# Interface substitutions in a minibinder against a bacterial tRNA-binding protein

The target was a tRNA-binding protein from bacteria. Its site comprised two strands, the turn between them and neighbouring loops, and was rich in basic residues.

Target sequence: MESDSENVIPSSTGEEAGPLGTTLRVGTVRSCRPNQHARRPAWVLEIDLGPHGVRTTSAQLTDRYPAEDLIGRQVVVATNLGVKRIAGIKSEVLVLGVAGPEQATILLQPAEVVPDGGLVH

Starting binder, 69 residues: EKLLKVSSPNGVLEKTFDSVDDAVEFIEKYDQDFIVSYNGKSEIISYDTEPEIYKEEFEEFMKEAEEEQ

Folding the sequences together gives this model.
């Protein structure tokens, strides 16, 4: 359920018939390392959601985002989708993006810096 | 009688196993994610996992599912 490969469907503003079915929050990427045992290249991200804690996820963002571009960046994550285990990484959040050129994922971000953990309305 | 259930996301494939090795062999035939269920808990195991890791992932999930909170 968590997967950057599901980014061809715009899920950032609402996952079901509307956004109330999915809890979306903004967080800051604090670390980024390769997922060593993933079949396809992926980053393991630690995302700071402020009062809601730090969450870990594996996301297939390596072809467009080097690690340096991700650390410190704010992203939008879904937090209430359950657990997906990806190559030993227990992913509890989904980083949201939109399919871009050549099927690369383009991240969703707030237009300006906001507090970590901020709820998307 | 705790059985390991493996199902496809679209619900078409569903099978129960009494051994992790058999469940791993089953999912390796497909190029997709599976929902795994054990002891009333479920999570998704990704096809993006190198095959050597699946057994450890199933075992860890099953151990966590037996821990009550």
């Amino acid at each position: 359920m968590e997967s950057d490969s599901e980014n061809v469907i715009p899920s950032s503003t609402g996952e079901e018939a509307g956004p109330l079915g999915t809890t979306l929050r903004v967080g800051t990427v604090r670390s980024c390392r390769p997922n060593q045992h993933a079949r396809r290249p992926a980053w393991v991200l630690e995302i700071d959601l402020g009062p809601h804690g730090v969450r870990t996820t594996s996301a297939q963002l390596t072809d467009r985002y080097p690690a340096e571009d991700l650390i410190g960046r704010q992203v939008v994550v879904a937090t209430n989708l359950g657990v997906k285990r990806i190559a030993g990484i227990k992913s509890e959040v989904l980083v949201l993006g939109v399919a871009g050129p050549e099927q690369a994922t383009i991240l969703l971000q707030p237009a300006e810096v906001v507090p970590d953990g901020g709820l998307v309305h | 009688e705790k059985l390991l259930k493996v199902s496809s996301p679209n619900g078409v494939l569903e099978k129960t196993f009494d051994s992790v090795d058999d469940a791993v062999e089953f999912i390796e035939k497909y190029d997709q994610d599976f929902i795994v269920s054990y002891n009333g808990k479920s999570e998704i195991i990704s096809y993006d996992t190198e095959p050597e890791i699946y057994k450890e992932e199933f075992e860890e999930f099953m151990k966590e599912a037996e821990e009550e909170q």

In the starting model, the binder's fourth strand paired with target Val83 to Arg85. The following loop met target His37, Arg39 and Arg40, and the second helix lay against target Arg85 and the turn at Ala87 and Gly88. All structures and changes in binding were computed, not measured. Each mutant was compared with the reference, meaning the best design up to that point.

## The fourth strand and the following loop

S46L replaced a loop serine that lay against target Lys84 and Ile86 and shared a backbone hydrogen bond with Arg85. Through this substitution, predicted affinity fell. The mutant could not be placed reliably, so crowding of the paired backbones by leucine was only a possible cause.

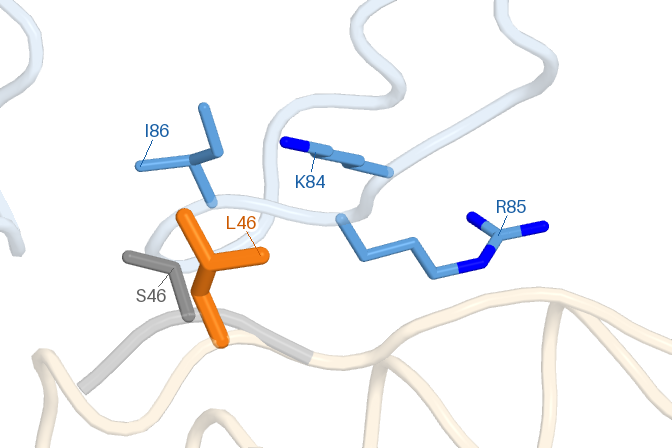
S46L beside target Lys84, Arg85 and Ile86, with the old side chain gray, the new one orange and target residues blue. In every panel, a dashed line is a polar contact in that particular model; only those that persist from model to model count as bonds in the text.

E50D shortened a loop glutamate that held target His37 through packing and both backbone and side-chain hydrogen bonds. Predicted binding went down. No dependable pose emerged, but since the charge was conserved, side-chain reach may have mattered.

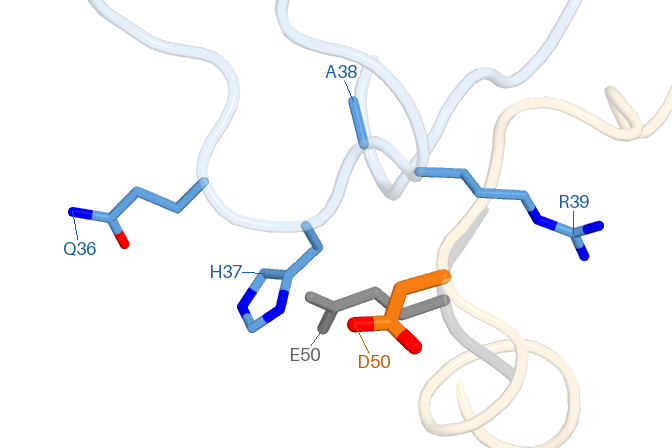
E50D beside target Gln36, His37, Ala38 and Arg39.

E43D shortened a strand glutamate that touched target Val83 and formed a salt bridge with Arg85. The predicted outcome was an improvement, and the mutant became the reference. Asp43 kept those contacts, while binder Phe61 came to rest on target Arg85 and binder Glu60 lost its salt bridge to it. The shorter acid may have let the arginine settle against the aromatic ring.

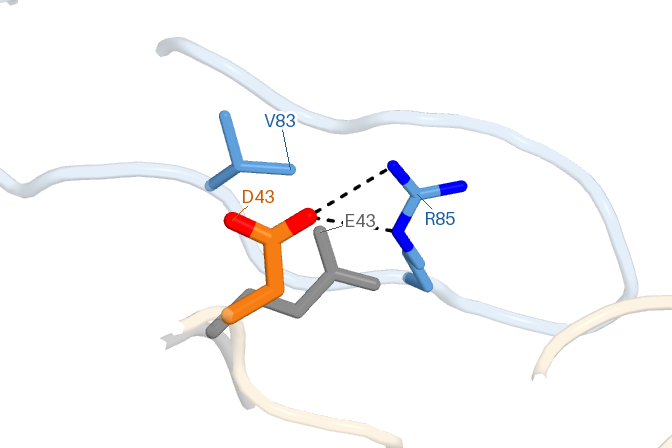
E43D beside target Val83 and Arg85.

D48W replaced a loop aspartate that made a salt bridge with target Arg40, a hydrogen bond to Gln60 and a backbone bond with Arg39. Following this substitution, the modelled complex was far less stable. Trp48 kept the backbone bond and leaned on target Arg40, but both polar side-chain contacts disappeared. Their loss probably outweighed new contacts from binder Ile45 and Glu60 to target Arg85.

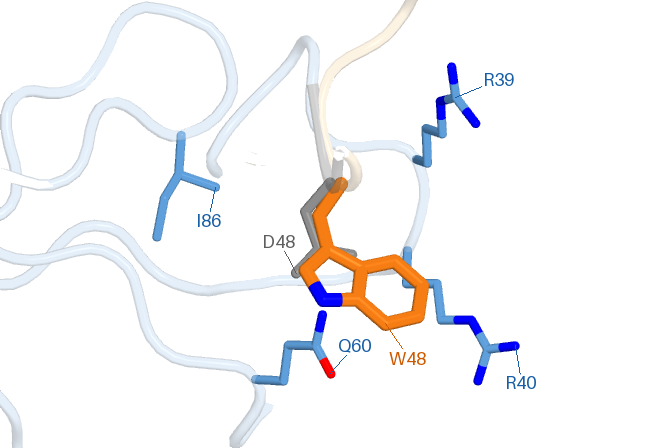
D48W beside target Arg39, Arg40, Gln60 and Ile86, with the old binder laid onto the new pose.

T49W enlarged a loop threonine that sat against target Ala87, hydrogen-bonded to that residue's backbone and used its own backbone to bond with Arg39. The direction of predicted binding was steeply downward. The model gave no trustworthy placement; an indole probably could not fit where a small hydroxyl-bearing residue had met the turn.

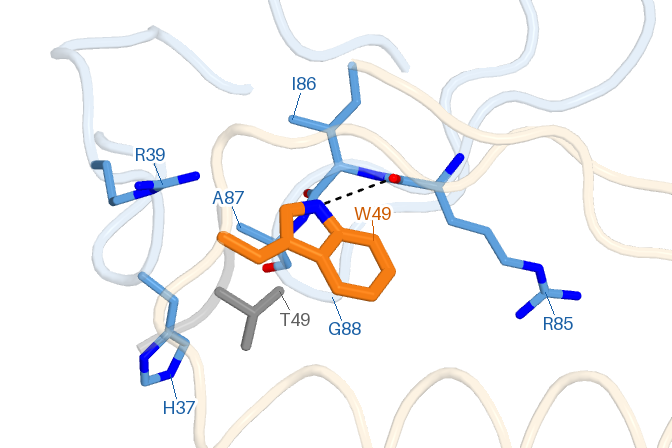
T49W beside target His37, Arg39 and Arg85 to Gly88.

T49Y put tyrosine in place of the same threonine next to target Ala87. Were the binder to take it on, the expected result would be a large loss of binding. The pose was again uncertain. A hydroxyl alone seemed insufficient, presumably because the ring added bulk and carried it too far out.

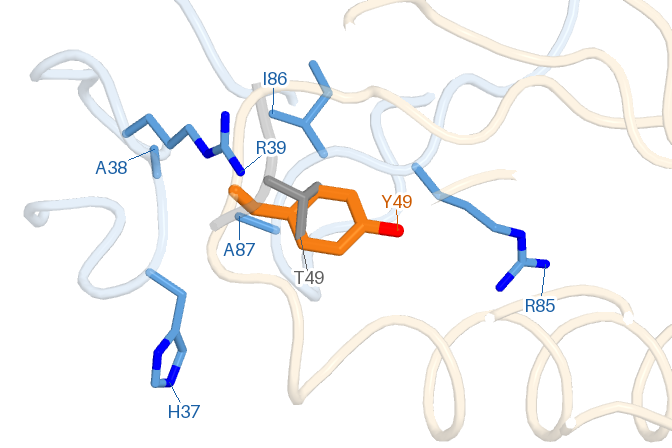
T49Y beside target His37 to Arg39 and Arg85 to Ala87.

## The second helix and the surrounding loop and strand contacts

F61W enlarged the helix phenylalanine that rested on target Arg85. With this substitution, computed affinity fell sharply. No reliable complex was obtained, although the larger ring may have fitted poorly between the helix and the arginine.

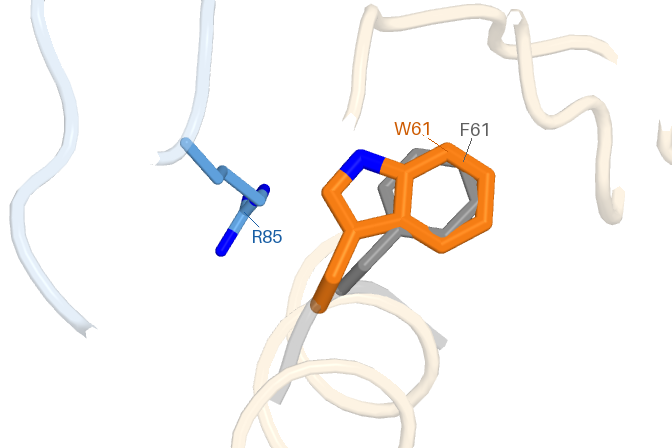
F61W beside target Arg85, with the mutant laid onto the earlier design's pose.

D33E/Y47F altered two loop residues: Asp33 formed a salt bridge with target Lys84, and Tyr47 hydrogen-bonded to target Arg39 and Arg40 while lying against the latter. Modelled binding went down. Glu33 kept the salt bridge, but Phe47 only grazed the arginines. Binder Ser46 also lost contact with target Lys84, while binder Ile45 gained one with target Arg85. The missing hydrogen bonds were a plausible cause, though neither substitution was tested alone.

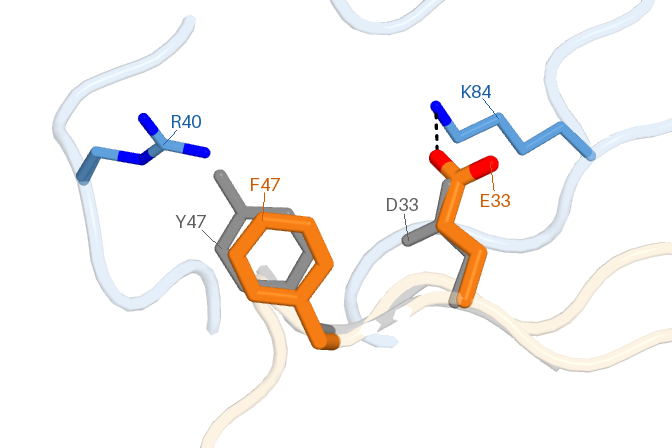
D33E/Y47F beside target Arg40 and Lys84.

E50F replaced the glutamate that, in this reference, touched target His37 and Arg39 and shared a backbone bond with His37. The predicted outcome for engagement of the target was a loss. Phe50 retained these contacts and added target Ala38, so the contacts did not explain the result. Removing an acid near a basic loop may have contributed.

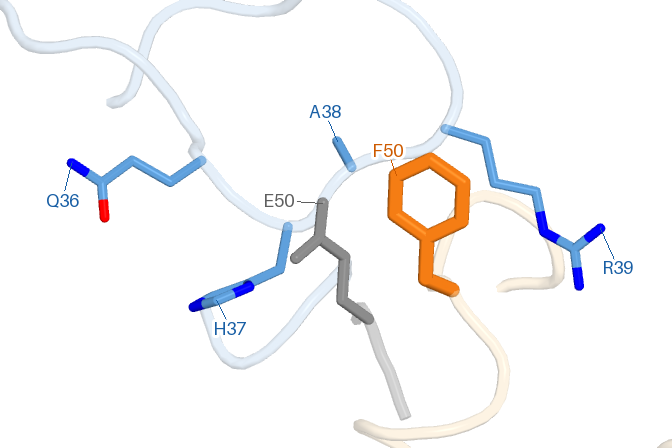
E50F beside target Gln36, His37, Ala38 and Arg39.

E57T/F61W changed two helix residues that touched target Arg85; Glu57 also hydrogen-bonded to the backbone of target Ala87 and Gly88. Following these substitutions, the complex was predicted to be much less stable. Its geometry remained unresolved. Because F61W alone had caused a large loss, the effect of E57T could not be judged.

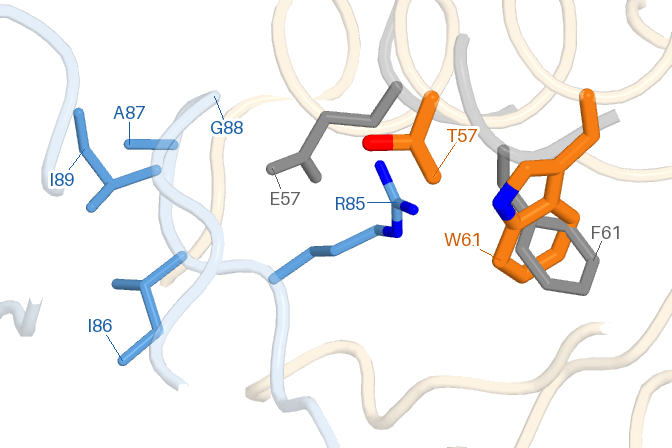
E57T/F61W beside target Arg85 to Ile89, with the mutant laid onto the earlier design's pose.

I44T replaced a strand isoleucine that made backbone hydrogen bonds with target Val83 and Arg85 and lay against Lys84. Predicted binding moved in no clear direction, and the reference was retained. Thr44 made the same contacts, and binder Ile45 closed on target Arg85. The position probably worked mainly through its backbone, which either β-branched residue could support.

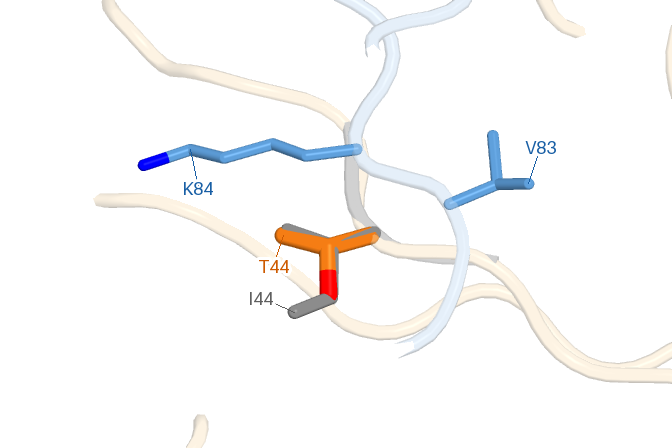
I44T beside target Val83 and Lys84.

T49W/E50W replaced the threonine at target Ala87 and the glutamate at target His37 together. If the binder adopted both, the expected result would be a severe loss of binding. No convincing pose was found. As with T49W alone, excess bulk at the target's turn was a likely cause.

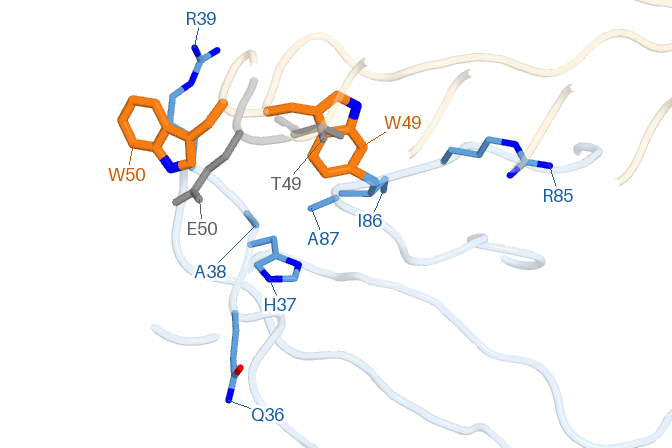
T49W/E50W beside target Gln36 to Arg39 and Arg85 to Ala87.

E57L removed the helix carboxylate that bonded to the backbone of target Ala87 and Gly88. Through this change, predicted affinity dropped steeply. Leu57 touched only target Ala87, and binder Lys41 now lay near the like-charged target Arg85. A leucine side chain cannot accept hydrogen bonds from backbone amides, which probably accounted for much of the loss.

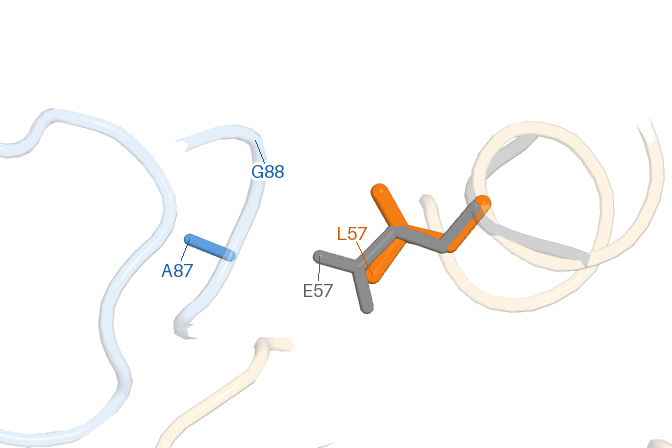
E57L beside target Ala87 and Gly88, with the old binder laid onto the new pose.

## Positions around the target's arginines

I45F replaced a strand isoleucine that only brushed target Arg85. Predicted binding went up, and this mutant, carrying E43D/I45F, became the reference. Phe45 lay against the arginine, whose flat, positively charged guanidinium group probably favored an aromatic partner.

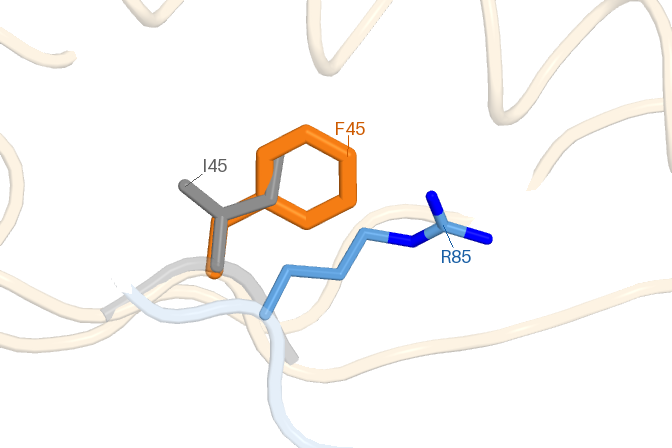
I45F beside target Arg85, with the old binder laid onto the new pose.

E50D/F61Y changed the glutamate that hydrogen-bonded to target His37 and touched Arg39, along with the helix phenylalanine on target Arg85. The computed outcome was a loss of binding. Tyr61 still met the arginine, whereas Asp50 kept its backbone bond and packing with target His37 but lost the side-chain bond and the Arg39 contact. This agreed with the earlier E50D result, although a cost from tyrosine could not be excluded.

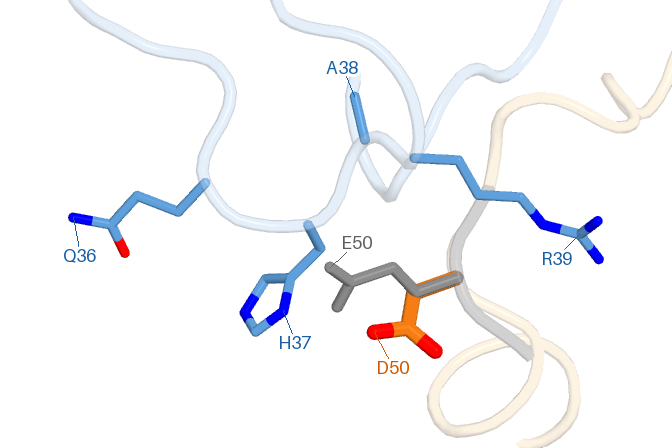
E50D beside target Gln36, His37, Ala38 and Arg39.

D43E restored the original glutamate in place of the aspartate that contacted target Val83 and Arg85. Following this reversal, the modelled complex was about equally stable, and Asp43 stayed in the reference. Glu43 kept the salt bridge to target Arg85, which regained binder Glu60 and lost binder Phe61. With binder Phe45 now supplying a ring, the length of the acid may have mattered less.

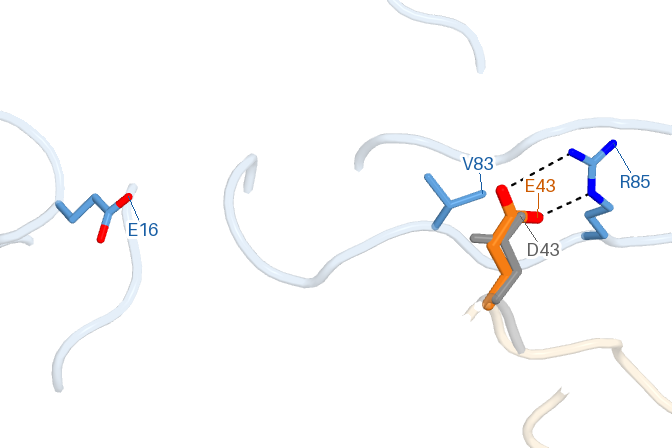
D43E with target Glu16, Val83 and Arg85.

I44T/Y47E replaced the isoleucine paired with the target strand and the tyrosine that, in this reference, touched and hydrogen-bonded to target Arg39. The direction of predicted binding was upward, and both substitutions were kept. Thr44 preserved the strand pairing, and Glu47 formed a salt bridge with target Arg40. Target Arg39 gained a salt bridge from binder Asp31 and further contacts from binder Asp48. Since I44T alone had been neutral in an earlier reference, the added acid was the likelier cause, though Y47E was not tested separately.

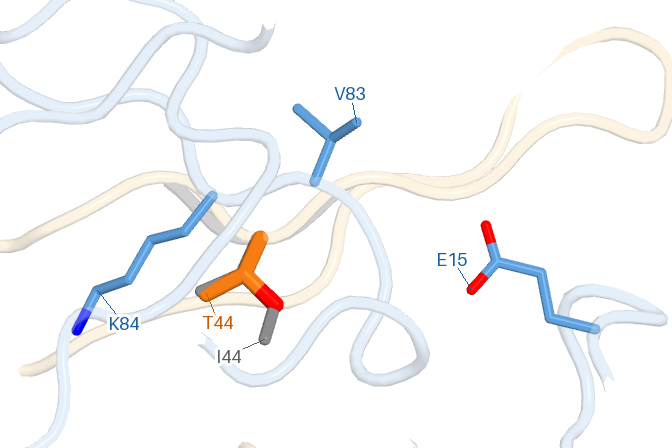
I44T with target Glu15, Val83 and Lys84.

## The whole interface

The best design carried E43D/I44T/I45F/Y47E. It was predicted to bind far better than the starting binder, and its interface was modelled with confidence.

Final sequence: EKLLKVSSPNGVLEKTFDSVDDAVEFIEKYDQDFIVSYNGKSDTFSEDTEPEIYKEEFEEFMKEAEEEQ

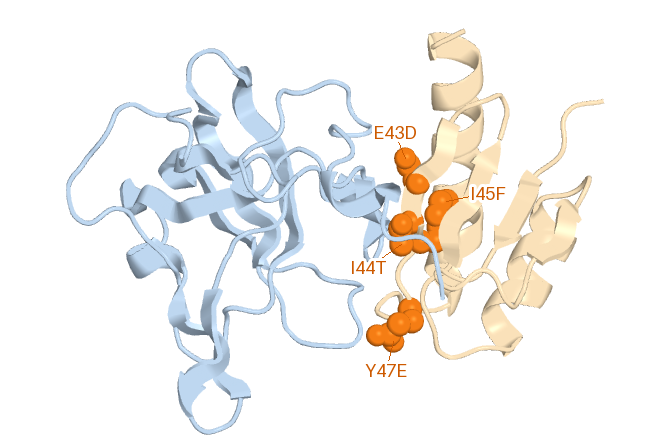
The final complex, with the target pale blue, the binder pale orange and the E43D/I44T/I45F/Y47E side chains as orange spheres.

The predictions favored a binder that paired its backbone with the target strand through positions 44 and 46, with isoleucine or threonine at 44 and a small serine at 46. Around target Arg85, they favored an acid at binder position 43 and phenylalanines at 45 and 61. The target loop from His37 to Arg40 was best matched by binder Asp48, Glu50 and probably Glu47. The target turn at Ala87 and Gly88 appeared to need side chains that hydrogen-bond to its backbone, supplied by binder Thr49 and Glu57.

The predictions most strongly disfavored tryptophan at binder positions 48, 49 and 61, tyrosine at 49 and leucine at 57. Leucine at 46 and aspartate or phenylalanine at 50 were also unfavorable. Added bulk improved modelled binding where it built on a marginal contact with an arginine, and reduced it wherever it displaced a polar residue already engaged with the target.